Nanobody design against an Atribacteria peptidase M24 domain-containing protein

The starting design was a nanobody that laid its CDR3 along a strand of the target, a peptidase M24 domain-containing protein from an Atribacteria bacterium, while CDR1 and CDR2 met nearby loops. All structures and binding outcomes here were computed, not measured.

Target sequence: MVVTCAERYGLIVNLSRLVHFGEIAEELMDKLRAVAKVDASFITNTRPGKKVVDIFQEGIRTYGEVGYPGEWKLHHQGGATGYEARDYIATSKINEVVQPNQAFAWNPSIKGVKSEDTIIVNETENEIITDDPEWPKVEVEYNGEKISRPGILVEG

Starting nanobody: QVQLQESGGGLVQAGGSLRLSCTVSGRTSGGVRMGWFRQAAGKGREFVAAMEIGGTKTYHTDSVKGRFTISKDSAKNTMYLQMNSLKPEDTAVYYCAHSNLYTDDPGVSRFDNWGQGTQVTVSS

Modelled complex:
Amino acid sequence: MVVTCAERYGLIVNLSRLVHFGEIAEELMDKLRAVAKVDASFITNTRPGKKVVDIFQEGIRTYGEVGYPGEWKLHHQGGATGYEARDYIATSKINEVVQPNQAFAWNPSIKGVKSEDTIIVNETENEIITDDPEWPKVEVEYNGEKISRPGILVEG
Amino acid sequence: QVQLQESGGGLVQAGGSLRLSCTVSGRTSGGVRMGWFRQAAGKGREFVAAMEIGGTKTYHTDSVKGRFTISKDSAKNTMYLQMNSLKPEDTAVYYCAHSNLYTDDPGVSRFDNWGQGTQVTVSS
Repeated sequence: MVVTCAERYGLIVNLSRLVHFGEIAEELMDKLRAVAKVDASFITNTRPGKKVVDIFQEGIRTYGEVGYPGEWKLHHQGGATGYEARDYIATSKINEVVQPNQAFAWNPSIKGVKSEDTIIVNETENEIITDDPEWPKVEVEYNGEKISRPGILVEG
Repeated sequence: QVQLQESGGGLVQAGGSLRLSCTVSGRTSGGVRMGWFRQAAGKGREFVAAMEIGGTKTYHTDSVKGRFTISKDSAKNTMYLQMNSLKPEDTAVYYCAHSNLYTDDPGVSRFDNWGQGTQVTVSS
């Protein structure tokens, strides 16, 4: 499992990438699909004018839907990023509203897996600025939309 | 750049068996799924079978289920398609394919790299 924090164009960005050695157990793949769906819920709902608390609560509901209702309590779920690693972290009491051109890095986790990229909230859609087209991906569906999130690179 | 090379095609009588091989060279970072497609004369490419490279999950189209088995030998970077109880309608060019996307969608568009194909001909 590899987690990195980087700077691009004066912006601090967050991402996580997973490496596994040997054959992946189906349980780990199930967790990857689950955490990727939670991440997809965060990214999809992070649009201008949306209350960050509502996005956070939908992510919590999605953890329950995918079979891991308590996992959100073990780590923070991410938040806005900028010239620090996190400008703020989403909580059940956050009073922030998503702004156009704001950067967010959500990082939901389930024991053994994590899904994290940095997005820019553009006017019409989100742009994943830490994407690597050559990295393996996992496809999930959220509210009828197919979304790819970082998968696990298998070595040796 | 990944290269895929099929082998094992040929002419066989109905009821016979063949084993196709797909050898992967020049490993792409992130390859996670491999599959077999086939194309009969005058038709489009049709999904046959796929598997996850890093796991145990496999998928087969209904018309080959129970007759064809996809498998791998990770030490040799080789995927196989064991084809038993072959029928004349199995006659086609068989292609192996490779993807960096974990999905159960069998569509042609979900695969990024393709081999050149190997002919399988099943005679009556």

Numbering is sequential along each chain and follows no antibody scheme. Binder Asn100 and Tyr102 formed backbone hydrogen bonds with the target strand spanning Lys137 to Glu139. Binder Val32 rested on target Pro136, and binder Gly54 bonded to the backbone of target Ile24. Each mutant was built from, and compared with, the best design so far, the incumbent.

The first mutant changed Gly30 to Ser, Gly54 to Leu, Gly55 to Asp and Asn100 to Thr. Gly54 had bonded to target Ile24 and Asn100 to target Pro133 and Lys137, while the other glycines made only glancing contact. The modelled interface deteriorated sharply, leaving no reliable pose. Threonine may not reproduce asparagine's hydrogen bonding, though no edit was isolated.

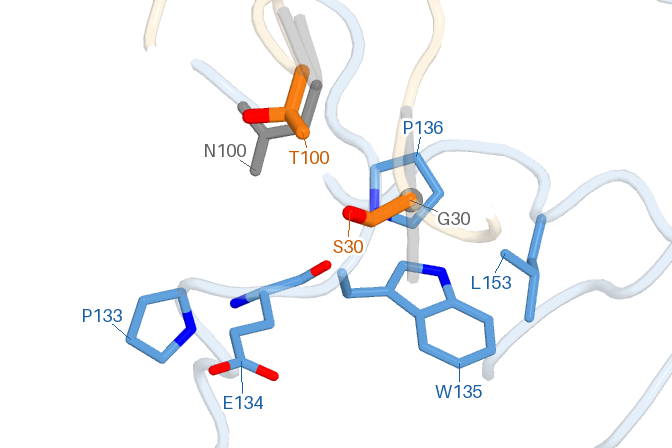
Asn100 to Thr and Gly30 to Ser, overlaid on the earlier pose, with old side chains gray, new ones orange and target residues, including Pro133, Pro136 and Leu153, blue. In every panel, a dashed line is a polar contact in that particular model; the text follows the consensus of the predictions, so the two can differ.

The next mutant combined Arg27 to Thr, Gly30 to Arg, Tyr102 to His and Arg110 to Asp. The first two positions had little or no contact; Tyr102 had packed against target Met29 and Val138, and Arg110 had paired with target Glu139. It came out far behind in the prediction and could not be placed confidently. Plausibly, histidine offered less nonpolar surface and aspartate repelled Glu139.

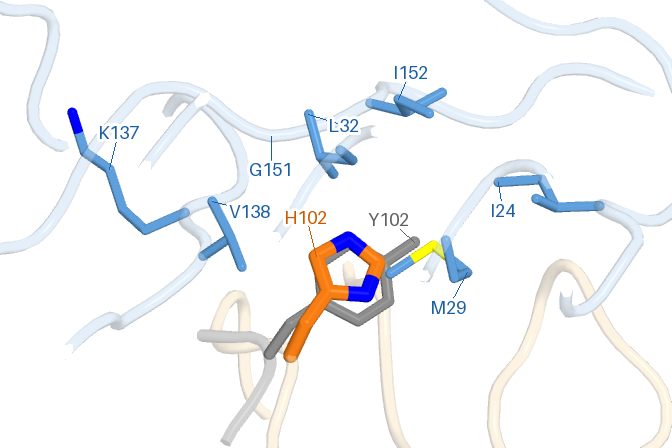
Tyr102 to His among target Ile24, Met29 and Val138.

Glu52 to Asp, Gly54 to Glu, Gly55 to Leu and Asp105 to Gly came together. Glu52 and Asp105 had formed salt bridges with target Arg33 and Lys146, and both glycines lay by target Ile24. The set was predicted to weaken binding greatly. No dependable pose emerged, perhaps because shortening one acid and removing the other disturbed both bridges.

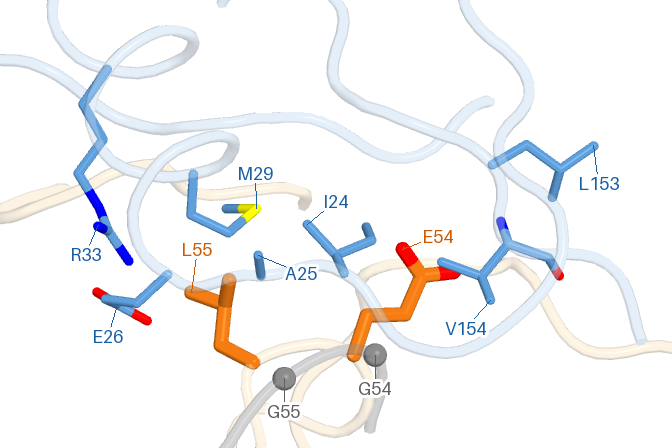
Gly54 to Glu and Gly55 to Leu, overlaid on the earlier pose near target Ile24, Glu26 and Val154.

Another mutant changed Arg27 to His, Gly55 to Ala and Leu101 to Glu. Only Leu101 had made substantial contact, lying across target Lys137, Val138 and Glu139. These edits were predicted to be very harmful, and the binding position became uncertain. A likely cause was replacing nonpolar packing with a negative charge beside Glu139.

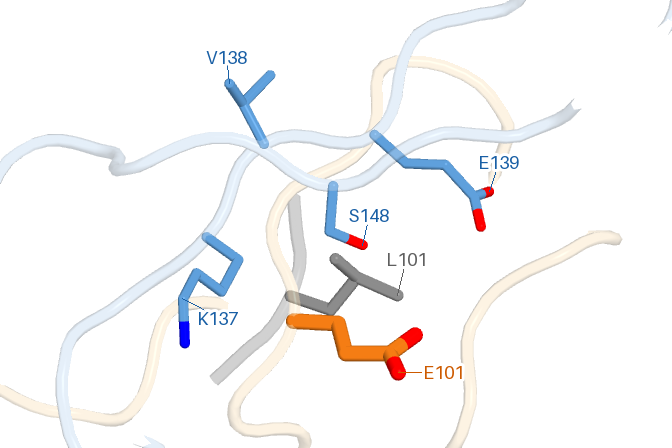
Leu101 to Glu, overlaid on the earlier pose beside target Lys137, Val138 and Glu139.

Gly30 to Ile was paired with Gly54 to Ser. Gly30 had grazed target Glu134, Pro136 and Leu153, and Gly54 had held the bond to target Ile24. The mutant came out about level in the prediction and was not kept. Ile30 packed against Leu153, and Ser54 kept the bond while adding packing on Ile24. Binder Asn100 lost its bond to target Pro133, possibly offsetting these gains.

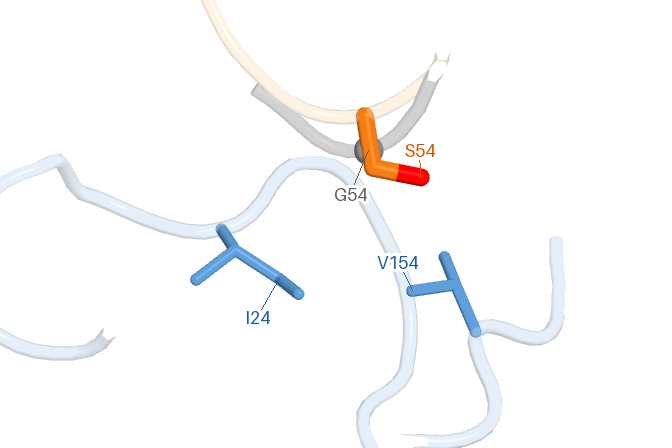
Gly54 to Ser beside target Ile24 and Val154.

Gly30 to Ile returned with Gly55 to Thr, Pro106 to Val and Asp112 to Asn. The glycines had brushed target loops, and the other two had no steady contact. The modelled interface improved, and all four edits entered the incumbent. Ile30 now lay against target Glu134, which also gained a salt bridge from binder Arg27, while Thr55 made only light contact. A better seated CDR1 may explain the gain, but Ile30 cannot be credited alone.

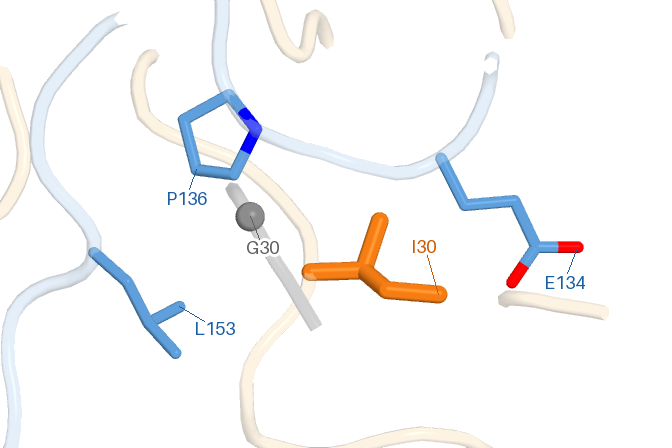
Gly30 to Ile near target Glu134, Pro136 and Leu153.

Within CDR3, Leu101 to Tyr, Thr103 to Phe and Asp105 to Ser followed. Leu101 had covered the target strand, Thr103 had hydrogen-bonded to target Glu139, and Asp105 had only just reached target Lys146. The mutant was expected to reduce affinity greatly and had no trustworthy pose. Phenylalanine lacks threonine's hydroxyl, and two added rings may have crowded the strand.

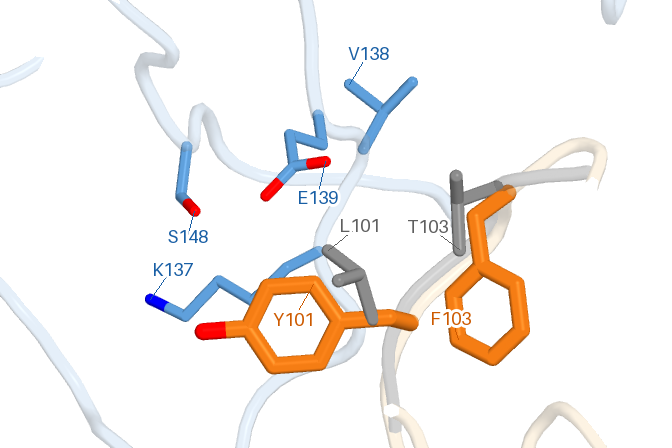
Leu101 to Tyr and Thr103 to Phe along target Lys137 to Glu139.

The next edits were Thr56 to Tyr, Asn100 to His, Leu101 to Gln and Arg110 to His. Thr56 had skimmed target Glu23, while the others had engaged the target strand. The modelled interface deteriorated severely, with no settled placement. Hydrogen bonding, nonpolar packing and the salt bridge to target Glu139 may all have suffered at once.

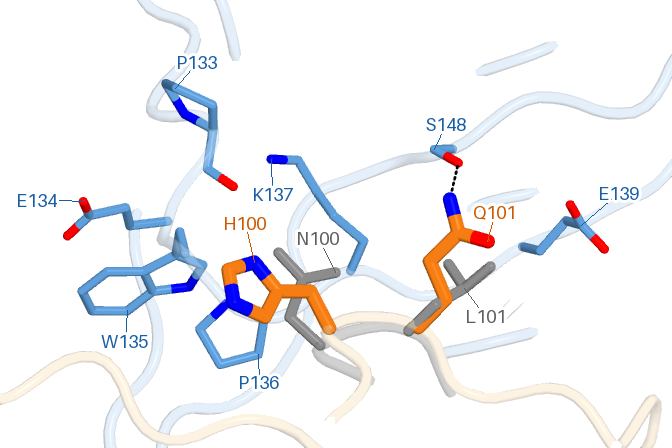
Asn100 to His and Leu101 to Gln near target Pro133, Lys137 and Glu139.

Ser29 to Phe, Thr56 to Ser, Tyr102 to Trp and Ser109 to Asp were tried together. Tyr102 had sat against target Met29 and Val138, and the rest had made faint contact or none. This mutant fell far behind in the prediction, without a credible pose. Tryptophan may be too bulky for the space between the target's helix and strand, although the other edits could have contributed.

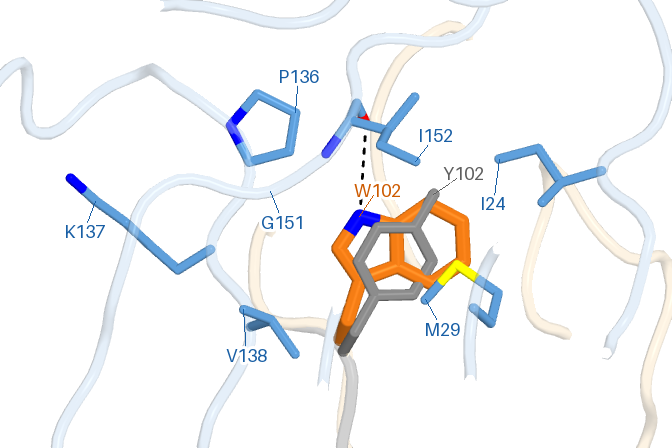
Tyr102 to Trp among target Met29, Val138 and Ile152.

Another mutant carried Met34 to Leu, Gly54 to Ser and Ser109 to Glu. Only Gly54 had a steady partner, target Ile24. The edits were predicted to strengthen binding, and all three were carried forward. Ser54 kept the backbone bond and packed against target Ile24 and Val154, although binder Ile30 eased off target Glu134. Serine may fill a small gap, but its earlier appearance brought no net gain, so Leu34, Glu109 or the changed background may matter too.

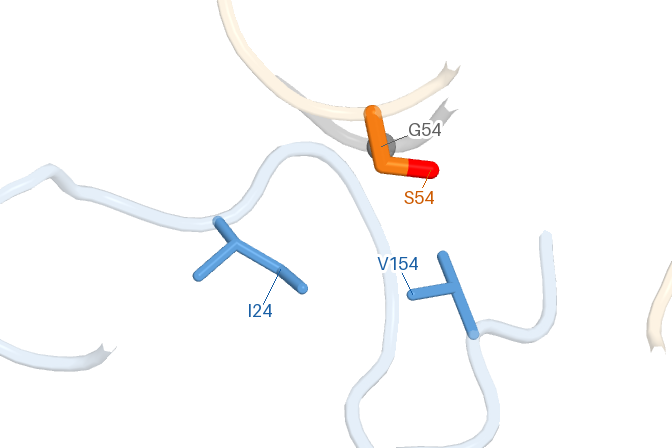
Gly54 to Ser with target Ile24 and Val154.

Arg27 to Lys, Leu101 to Val, Tyr102 to Arg and Arg110 to Ser came next. The old arginines had paired with target Glu134 and Glu139, and Leu101 and Tyr102 had packed along the strand. The combination was predicted to be strongly harmful, and its placement was unresolved. It probably sacrificed the bridge to Glu139 while putting charge into a largely nonpolar site.

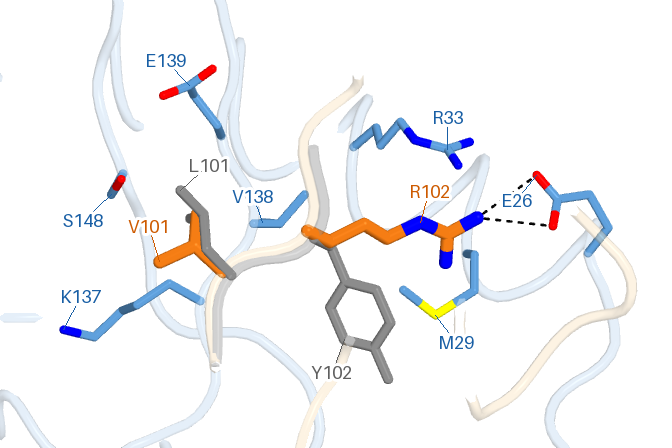
Tyr102 to Arg and Leu101 to Val near target Met29, Val138 and Glu139.

A further mutant changed Ser29 to Thr, Thr55 to Val, Leu101 to Thr and Tyr102 to Met. Ser29 had grazed target Leu153, Thr55 had rested on target Ile24, and the CDR3 pair had gripped the strand. It came out far behind in the prediction. Met102 preserved tyrosine's main contacts and Thr29 gained packing on target Pro136 and Leu153, but Val55 loosened from Ile24 and Thr101 packed only against target Lys137. Losing leucine's reach to target Val138 and Glu139 was a plausible cost.

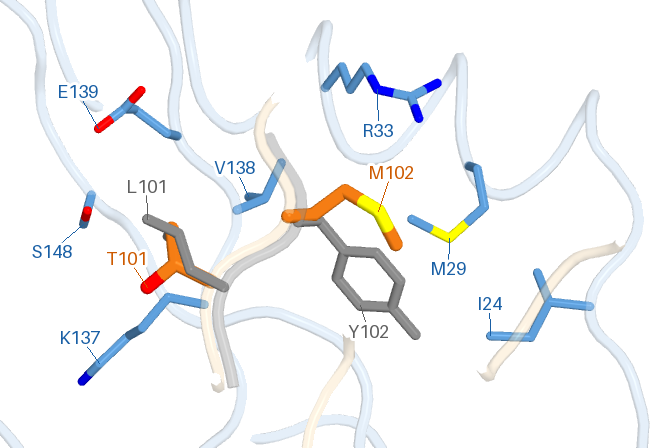
Tyr102 to Met and Leu101 to Thr near target Met29, Lys137 and Val138.

Val32 to Ile, Ser54 to Glu and Asp105 to Gly altered all three loops. On the target, Val32 had touched Pro136, Ser54 had met Ile24 and Val154, and Asp105 had paired with Lys146. The edits were expected to reduce affinity sharply, and no convincing pose remained. Glu54 and Gly105 had also appeared together earlier, suggesting a cost from adding acid near target Glu23, losing the salt bridge, or both.

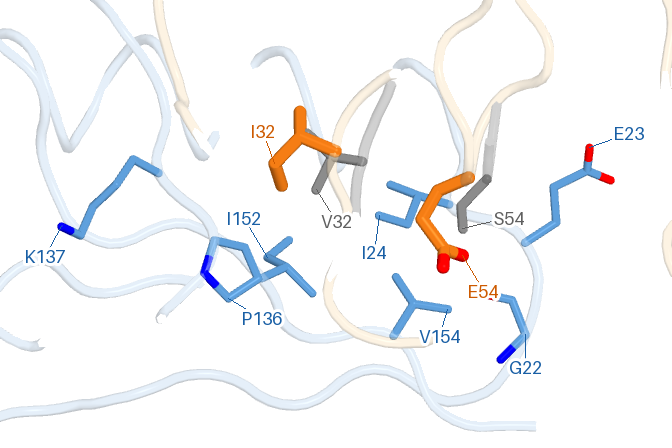
Ser54 to Glu and Val32 to Ile, overlaid on the earlier pose near target Glu23, Ile24 and Pro136.

Ile30 to Val, Ser54 to Arg, Leu101 to Ile and Tyr102 to Arg were then combined. Ile30 had made light contact around target Pro136, Ser54 had met target Ile24 and Val154, and the CDR3 pair had covered target Val138. The modelled interface deteriorated greatly. Val30 packed against Pro136, and Arg54 traded the Ile24 bond for one to the Val154 backbone. Neither Ile101 nor Arg102 packed against Val138, suggesting that the surviving backbone bonds to the strand were insufficient.

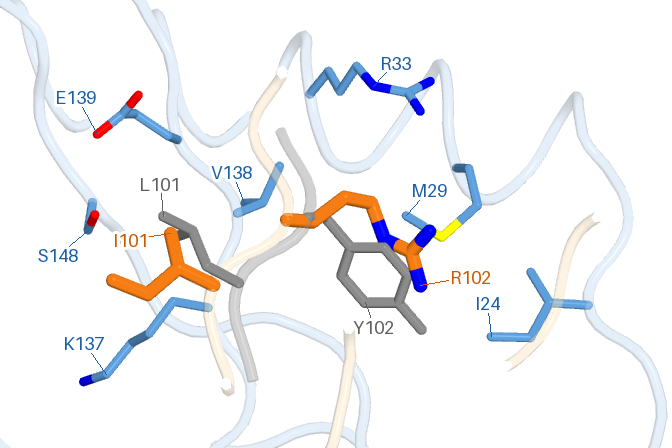
Tyr102 to Arg and Leu101 to Ile beside target Met29, Lys137 and Val138.

Gly31 to Thr was paired with Thr56 to Asp. Gly31 had no steady partner, and Thr56 had lightly touched target Glu23. The pair was predicted to be helpful and joined the incumbent. Thr31 made no lasting contact and Asp56 sat near the like-charged Glu23, so their own contacts do not explain the result. The effect may have been indirect: binder Gln1 gained a hydrogen bond to target Glu134, while binder Ser29 and Ile30 packed against target Leu153 and Glu134, respectively.

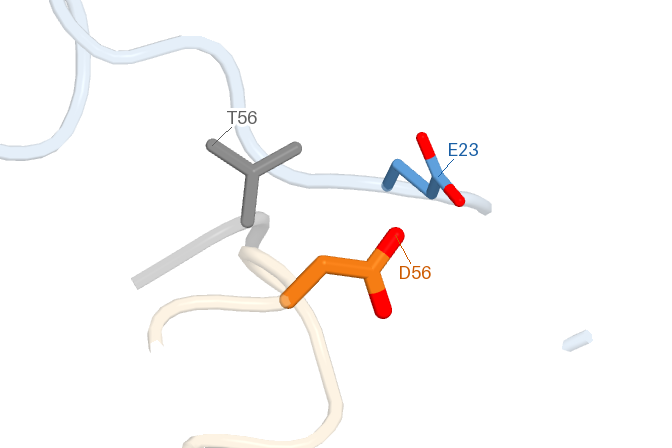
Thr56 to Asp beside target Glu23.

That mutant was the best overall, with a confidently modelled interface, and came out far ahead of the start in the prediction. It carried Ile30, Thr31, Leu34, Ser54, Thr55, Asp56, Val106, Glu109 and Asn112.

Final nanobody: QVQLQESGGGLVQAGGSLRLSCTVSGRTSITVRLGWFRQAAGKGREFVAAMEISTDKTYHTDSVKGRFTISKDSAKNTMYLQMNSLKPEDTAVYYCAHSNLYTDDVGVERFNNWGQGTQVTVSS

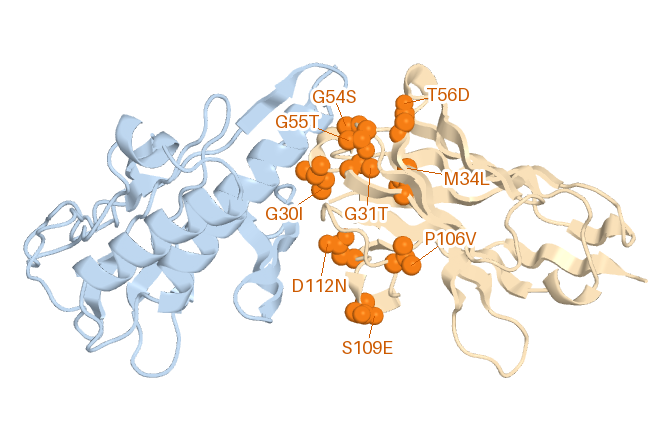
The final complex, with the target pale blue, the binder pale orange and side chains that differ from the start as orange spheres.

For this target, the predictions favor a CDR3 that pairs with the Lys137 to Glu139 strand and covers it closely. In the binder, that means a hydrogen-bonding asparagine at 100, leucine at 101 and tyrosine at 102 for packing, Thr103 and Arg110 facing target Glu139, and Asp105 facing target Lys146. Around this core, they favor a small residue at 54 that keeps the backbone bond to target Ile24, arginine at 27 for target Glu134, and nonpolar side chains at 30 and 32 against the same target loop. They argue against large or charged residues at 54, removing salt bridges, and replacing residues 100 to 103, even with similar ones. Because edits always came in groups, these preferences for individual positions remain inferences.